Engineer: A phenylalanine on a helix sits at the center of this site on acyl-CoA-binding protein from a Deltaproteobacteria bacterium. The design facing it is a 72-residue minibinder.

Target sequence: MVLNDDFKSAAERVTQLPKRPPNDILLQLYALFKQSTVGDVTGDRPGFADFEGRAKFDAWNKLQGKSADEAKQEYISLVEKLEQDAAG

Starting binder: NDRPPPKLSPKDRREARRLTRELKALARPNLKPPVFEYMLRQVKIATVDELRQMIAYNRVKFAREAAEAAAQ

Analyst: All the structures and binding outcomes here are predicted, and none is measured. That phenylalanine is the target's F51, surrounded by the binder's L23, L31, V35, Y38, M39, M54 and N58. Each variant is compared with the reference, the best design so far.

Engineer: In the binder's second helix, E37 lies against the target's N23 and hydrogen-bonds to it. What does E37T do?

Analyst: It ranks better and becomes the reference. Threonine keeps both interactions with N23. Elsewhere, binder R41 gains a salt bridge to target D24, while binder Y38 loses its hydrogen bond to target R45. Removing the glutamate may free R41 to pair with the target.

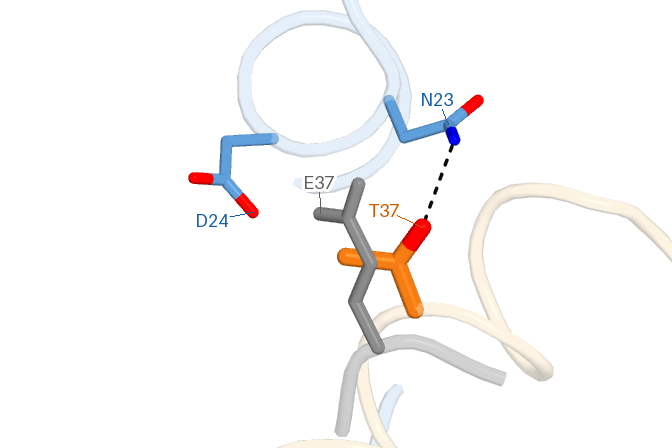
E37T beside target N23 and D24, with the old side chain gray, the new one orange and target residues blue. Here and below, any dashes link polar atoms that lie close in one sampled model; the text follows the consensus of the predictions, so the two can differ.

Engineer: Binder P34, early in that helix, rests on the target's N23, L26 and L27. How does P34E fare?

Analyst: It is a poorer predicted binder. Glutamate keeps those neighbors and adds a salt bridge to target R20, and the binder backbone at 33 and 34 hydrogen-bonds to N23. These gains don't explain the decline; perhaps proline's rigidity is missed.

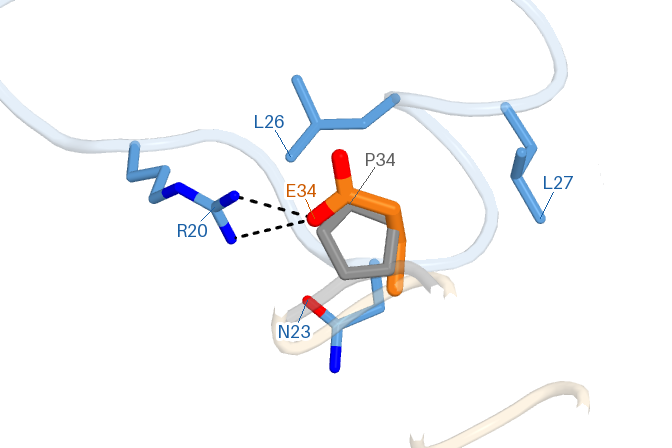
P34E among target R20, N23, L26 and L27.

Engineer: And T37D, where the binder's threonine touches and hydrogen-bonds to target N23?

Analyst: The calculation disfavors it, so T37 stays. Aspartate makes the same interactions with N23, which leaves no clear reason in the contacts.

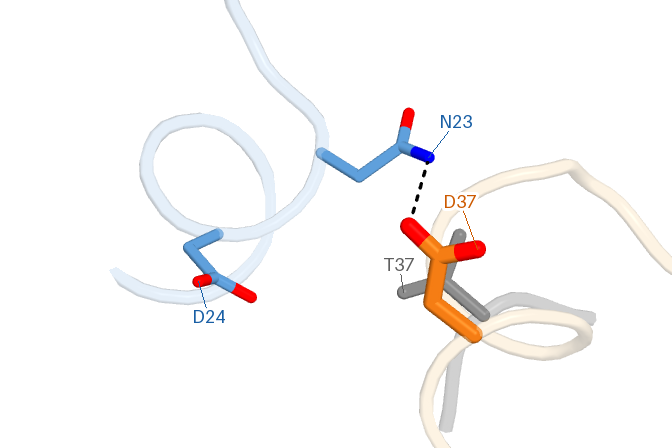
T37D near target N23 and D24.

Engineer: Binder Y38 lies against the target's F51, R54 and A55 and hydrogen-bonds to D58. What about Y38F?

Analyst: It ranks far worse. The ring keeps its packing, but without the hydroxyl the bond to D58 disappears. That suggests this spot needs a polar tip as well as an aromatic surface.

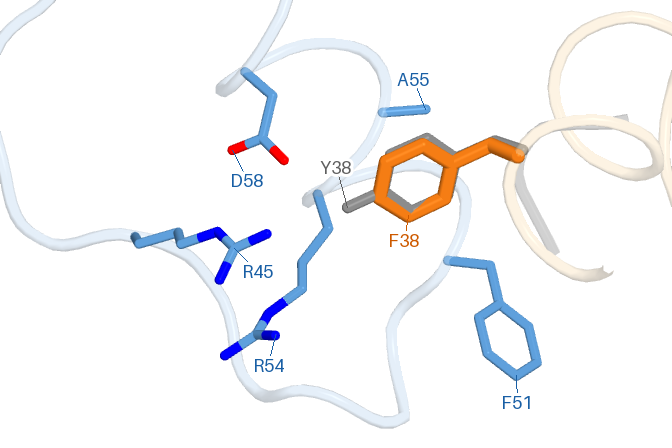
Y38F with target R45, F51, R54, A55 and D58.

Engineer: L23V/M54W changes the binder's first and third helices. L23 touches target F51, and M54 touches F48, A49 and F51. What happens?

Analyst: The pair is predicted to impair binding severely. The binder can't be placed reliably on the target, so there are no new contacts to read. Shrinking one side chain and enlarging another may spoil the pocket for F51, though neither swap can be blamed alone.

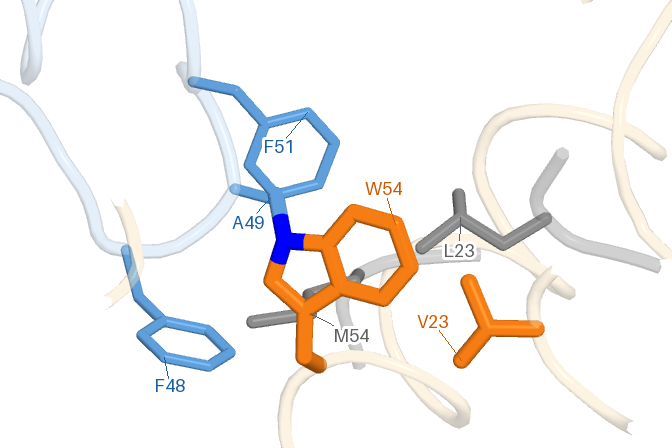
L23V/M54W around target F48, A49 and F51.

Engineer: What about A25R/P34E? Binder A25 has no lasting contact with the target, while P34 sits on its N23, L26 and L27.

Analyst: This variant ranks worse. R25 finds no steady partner. E34 keeps the packing and pairs with target R20, and binder Y38 regains its bond to target R45. As with P34E alone, added polar contacts don't guarantee a better prediction.

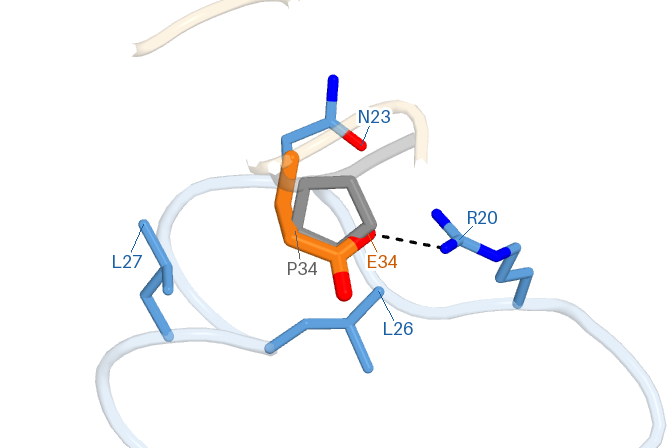
The P34E swap beside target R20, N23, L26 and L27.

Engineer: In P34E/V35Y, that same proline changes along with binder V35, which touches the target's F51 and E52. How does that rank?

Analyst: Better, and both swaps enter the reference. Y35 spreads across target L27, E52, A55 and K56. E34 keeps proline's neighbors and bridges to R20, and binder Y38 again bonds to R45. Since P34E alone is disfavored, the tyrosine appears to make the difference, probably by covering surface that valine can't reach.

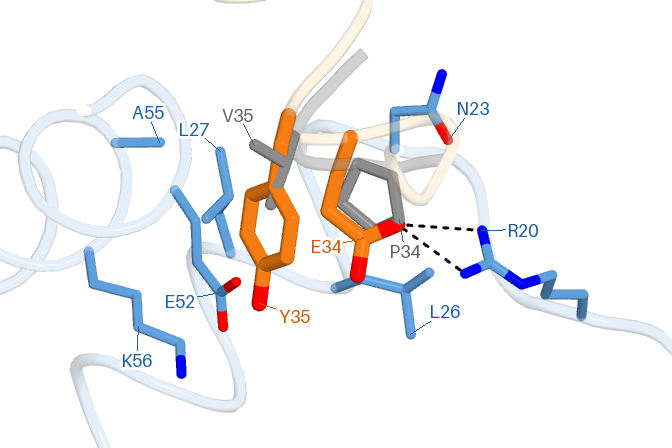
P34E/V35Y against target R20, N23, L26, L27, E52, A55 and K56.

Engineer: Binder Y38 now bonds to target R45 and D58 while contacting F51, R54 and A55, and binder Q42 only grazes F51. What does Y38R/Q42S give?

Analyst: A far poorer predicted binder. S42 settles against F51, and R38 keeps the packing and forms a salt bridge with D58. However, its positive charge sits near the target's R45 and R54. Repulsion is a plausible cause, although the serine's share is unknown.

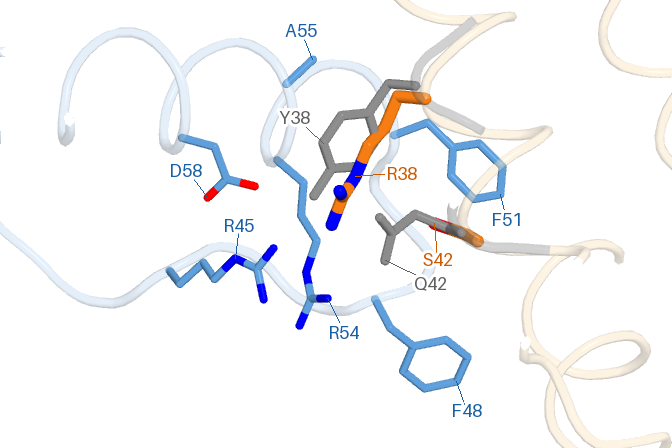
Y38R/Q42S with target R45, F48, F51, R54, A55 and D58.

Engineer: Take E34M/Y57E. Binder E34 pairs with target R20 and touches N23, L26 and L27; Y57, in the third helix, covers target A49 and D50.

Analyst: The calculation strongly disfavors it. M34 keeps the packing without the salt bridge, E57 touches only A49, and binder Y35 leaves target L27. New links from binder P33's backbone to N23 and from binder K61 to D50 apparently don't compensate. Either swap could be responsible.

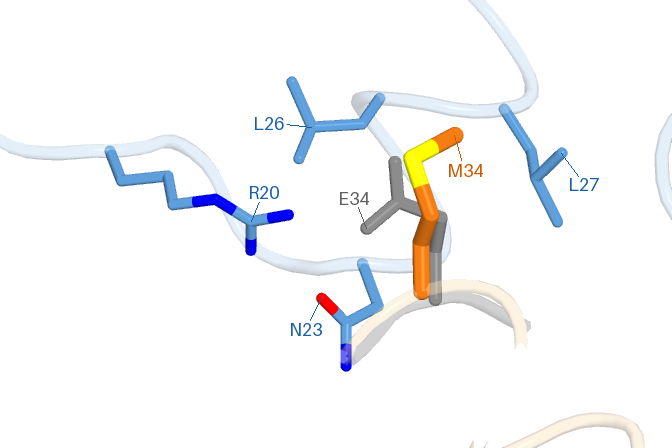
E34M near target R20, N23, L26 and L27.

Engineer: What about L23K by itself, at the binder leucine that meets target F51?

Analyst: It ranks far worse, and no dependable arrangement of the complex emerges. A charge in the nonpolar cluster around F51 would be costly to bury and might also disturb the binder's fold.

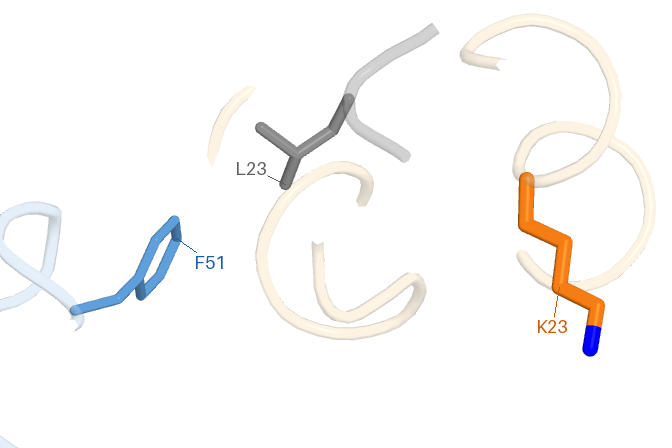
L23K laid onto the earlier design's pose, beside target F51.

Engineer: Binder K7 lies in a loop and has no consistent target contact. Does K7E matter?

Analyst: The ranking is essentially unchanged, and the reference keeps K7. Glutamate doesn't engage the target either, which probably explains why reversing the charge is tolerated.

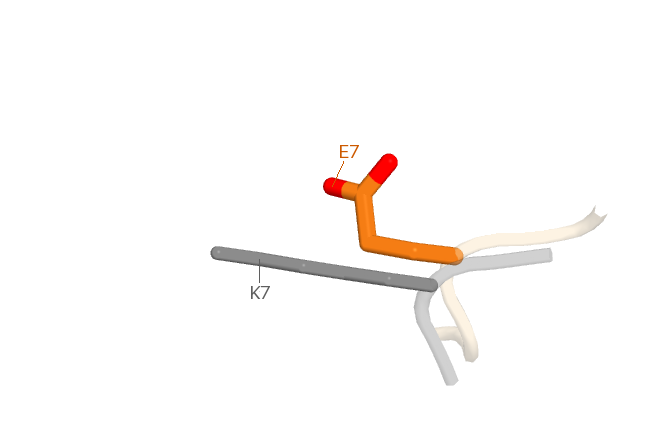
K7E, with no target residue close enough to draw.

Engineer: And E34I, replacing the binder glutamate that bridges to target R20 and rests on N23, L26 and L27?

Analyst: It is predicted to impair binding greatly. I34 retains only N23. Binder P33 also loses R20, and binder Y35 loses L27 and K56. Proline manages without a salt bridge in earlier designs, so charge may be only part of it; the branched isoleucine may also unseat its neighbors.

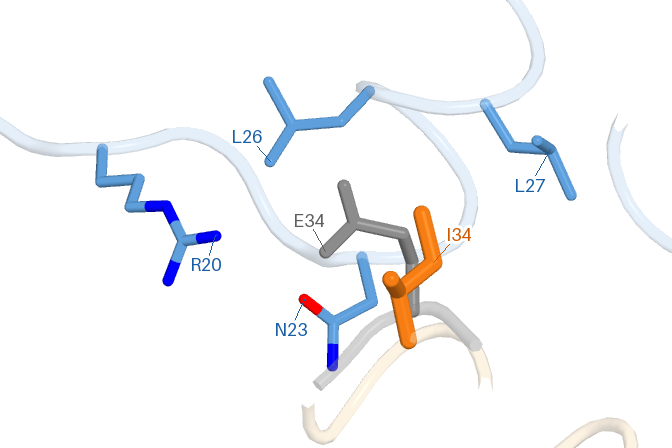
E34I among target R20, N23, L26 and L27.

Engineer: Binder Y35 spans target L27, E52, A55 and K56, and binder Q42 just brushes F51. How does Y35V/Q42R do?

Analyst: It ranks far worse. Valine reaches only F51 and E52, and binder Y38 loses its bond to R45. Like charges also approach, binder R42 near target R54 and binder K32 near target K56. Both the lost coverage and repulsion could contribute.

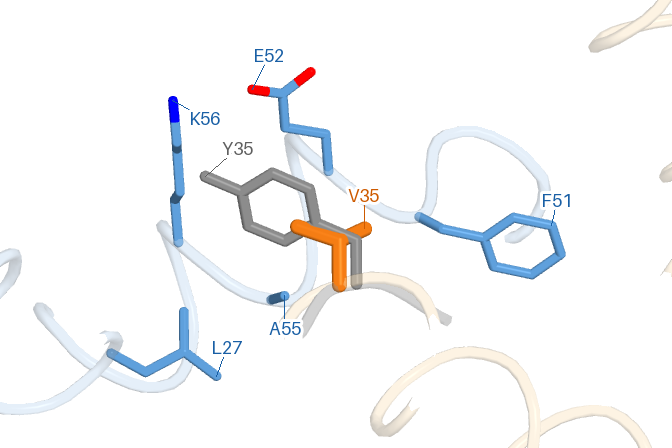
Y35V with target L27, F51, E52, A55 and K56.

Engineer: Binder E65, in the third helix, makes no stable target contact in the reference. What does E65L change?

Analyst: It is about as good a predicted binder, and isn't kept. Leucine likewise has no steady partner. Binder K61 gains a salt bridge to target D50, with no evident benefit.

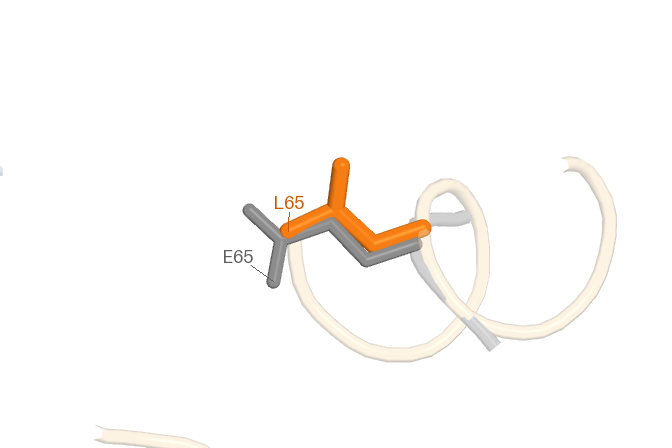
E65L, with no target residue near enough to show.

Engineer: Binder T37 hydrogen-bonds to target N23. What does T37D do in the present reference?

Analyst: The calculation favors it, and D37 is carried forward. Aspartate keeps the hydrogen bond and also lies against N23, which threonine no longer does here. The same swap ranks worse before P34E/V35Y, so those neighbors may alter how position 37 meets the target. The contacts offer only that small clue to the reversal.

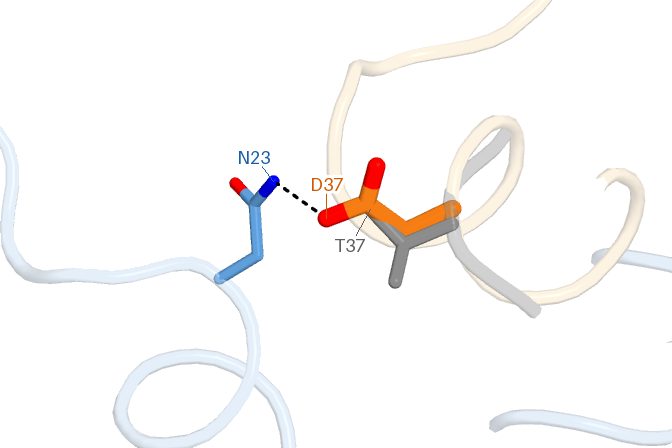
T37D beside target N23.

Engineer: What about Y35D, at the binder tyrosine lying over target L27, E52, A55 and K56?

Analyst: That is a much poorer predicted binder. Aspartate touches only E52, another negative residue, and binder K32 comes close to target K56. The swap seems to trade broad packing for repulsion.

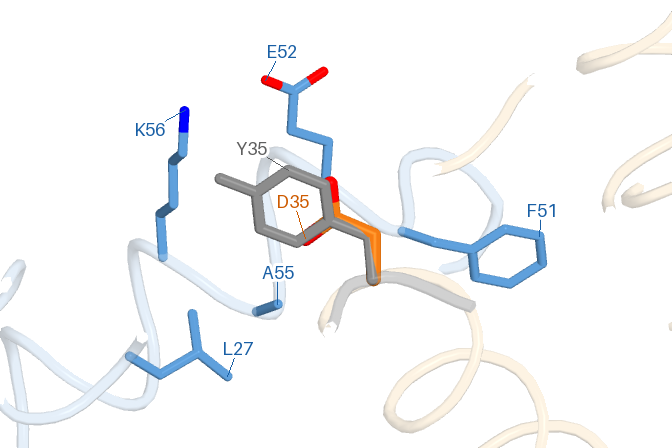
Y35D facing target L27, F51, E52, A55 and K56.

Engineer: Binder P33 touches target R20, and binder Y57 rests on A49 and D50. How does P33F/Y57K fare?

Analyst: It is strongly disfavored. F33 still touches R20, but K57 contacts only A49, despite its charge complementing D50. Binder K61 pairs with D50, and binder E34's backbone bonds to N23. Both variants that replace Y57 lose its packing on D50, hinting that the ring matters, but each carries another swap.

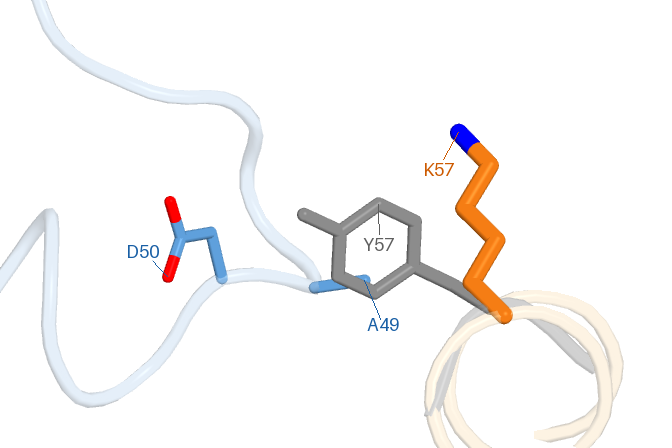
Y57K next to target A49 and D50.

Engineer: Consider E34I/Y38F. Binder E34 pairs with target R20 beside N23, L26 and L27, while Y38 bonds to target R45 and D58 and meets F51, R54 and A55.

Analyst: The variant ranks far worse. Both new side chains keep the packing but lose the polar links. Binder P33 gains a backbone bond to N23 yet leaves R20, while Y35 slips off L27 and D37 stops packing against N23. Each swap is also strongly disfavored alone in an earlier reference, so both probably contribute.

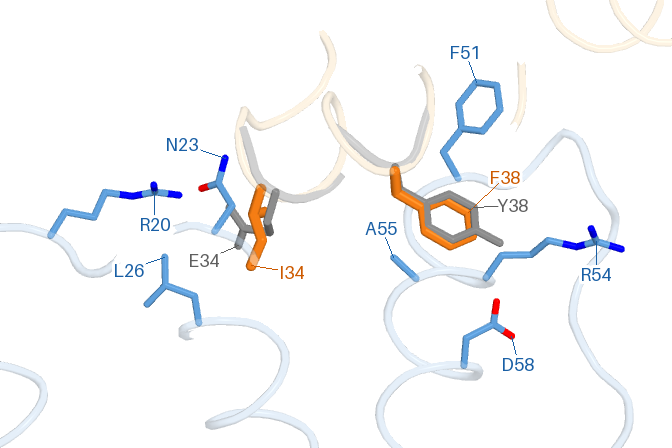
E34I/Y38F with target R20, N23, L26, F51, R54, A55 and D58.

Engineer: Which design comes out best overall?

Analyst: The one carrying P34E/V35Y/E37D. It is a far better predicted binder than the start, and its interface is modelled with confidence.

Final binder: NDRPPPKLSPKDRREARRLTRELKALARPNLKPEYFDYMLRQVKIATVDELRQMIAYNRVKFAREAAEAAAQ

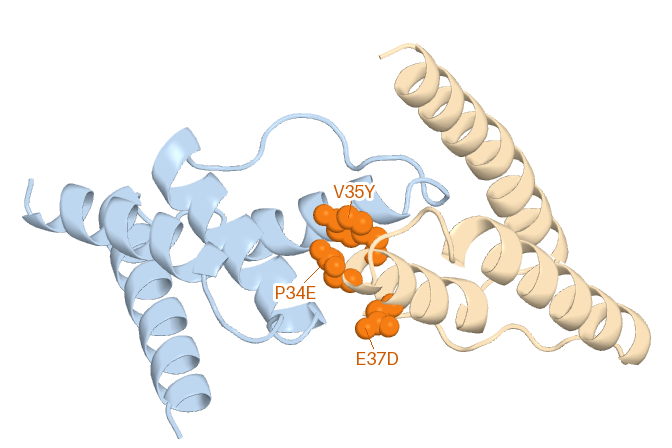
The whole final complex, target pale blue and binder pale orange, with side chains that differ from the start as orange spheres.

Engineer: So what does this target want from a binder?

Analyst: The predictions favor a largely nonpolar pocket for target F51, built from binder L23, L31, Y38, M39 and M54. Beside it, binder E50, Q53, M54 and Y57 cover the target's loop from F48 to D50, and N58 hydrogen-bonds to the backbone of A49. Most of these positions are never varied alone, so their preferences are less certain.

Along the binder's second helix, the predictions favor tyrosine at 38, whose hydroxyl reaches target R45 and D58, and tyrosine at 35, spanning L27, E52, A55 and K56. With Y35 present, glutamate at 34 suits target R20, and with both in place, aspartate at 37 suits N23.

They argue against a charge at 23, isoleucine at 34, a short acid at 35 facing target E52, and losing the hydroxyl at 38. Arginine at 38, extra bulk at 54 and replacing Y57 also look risky, though that evidence comes only from paired swaps.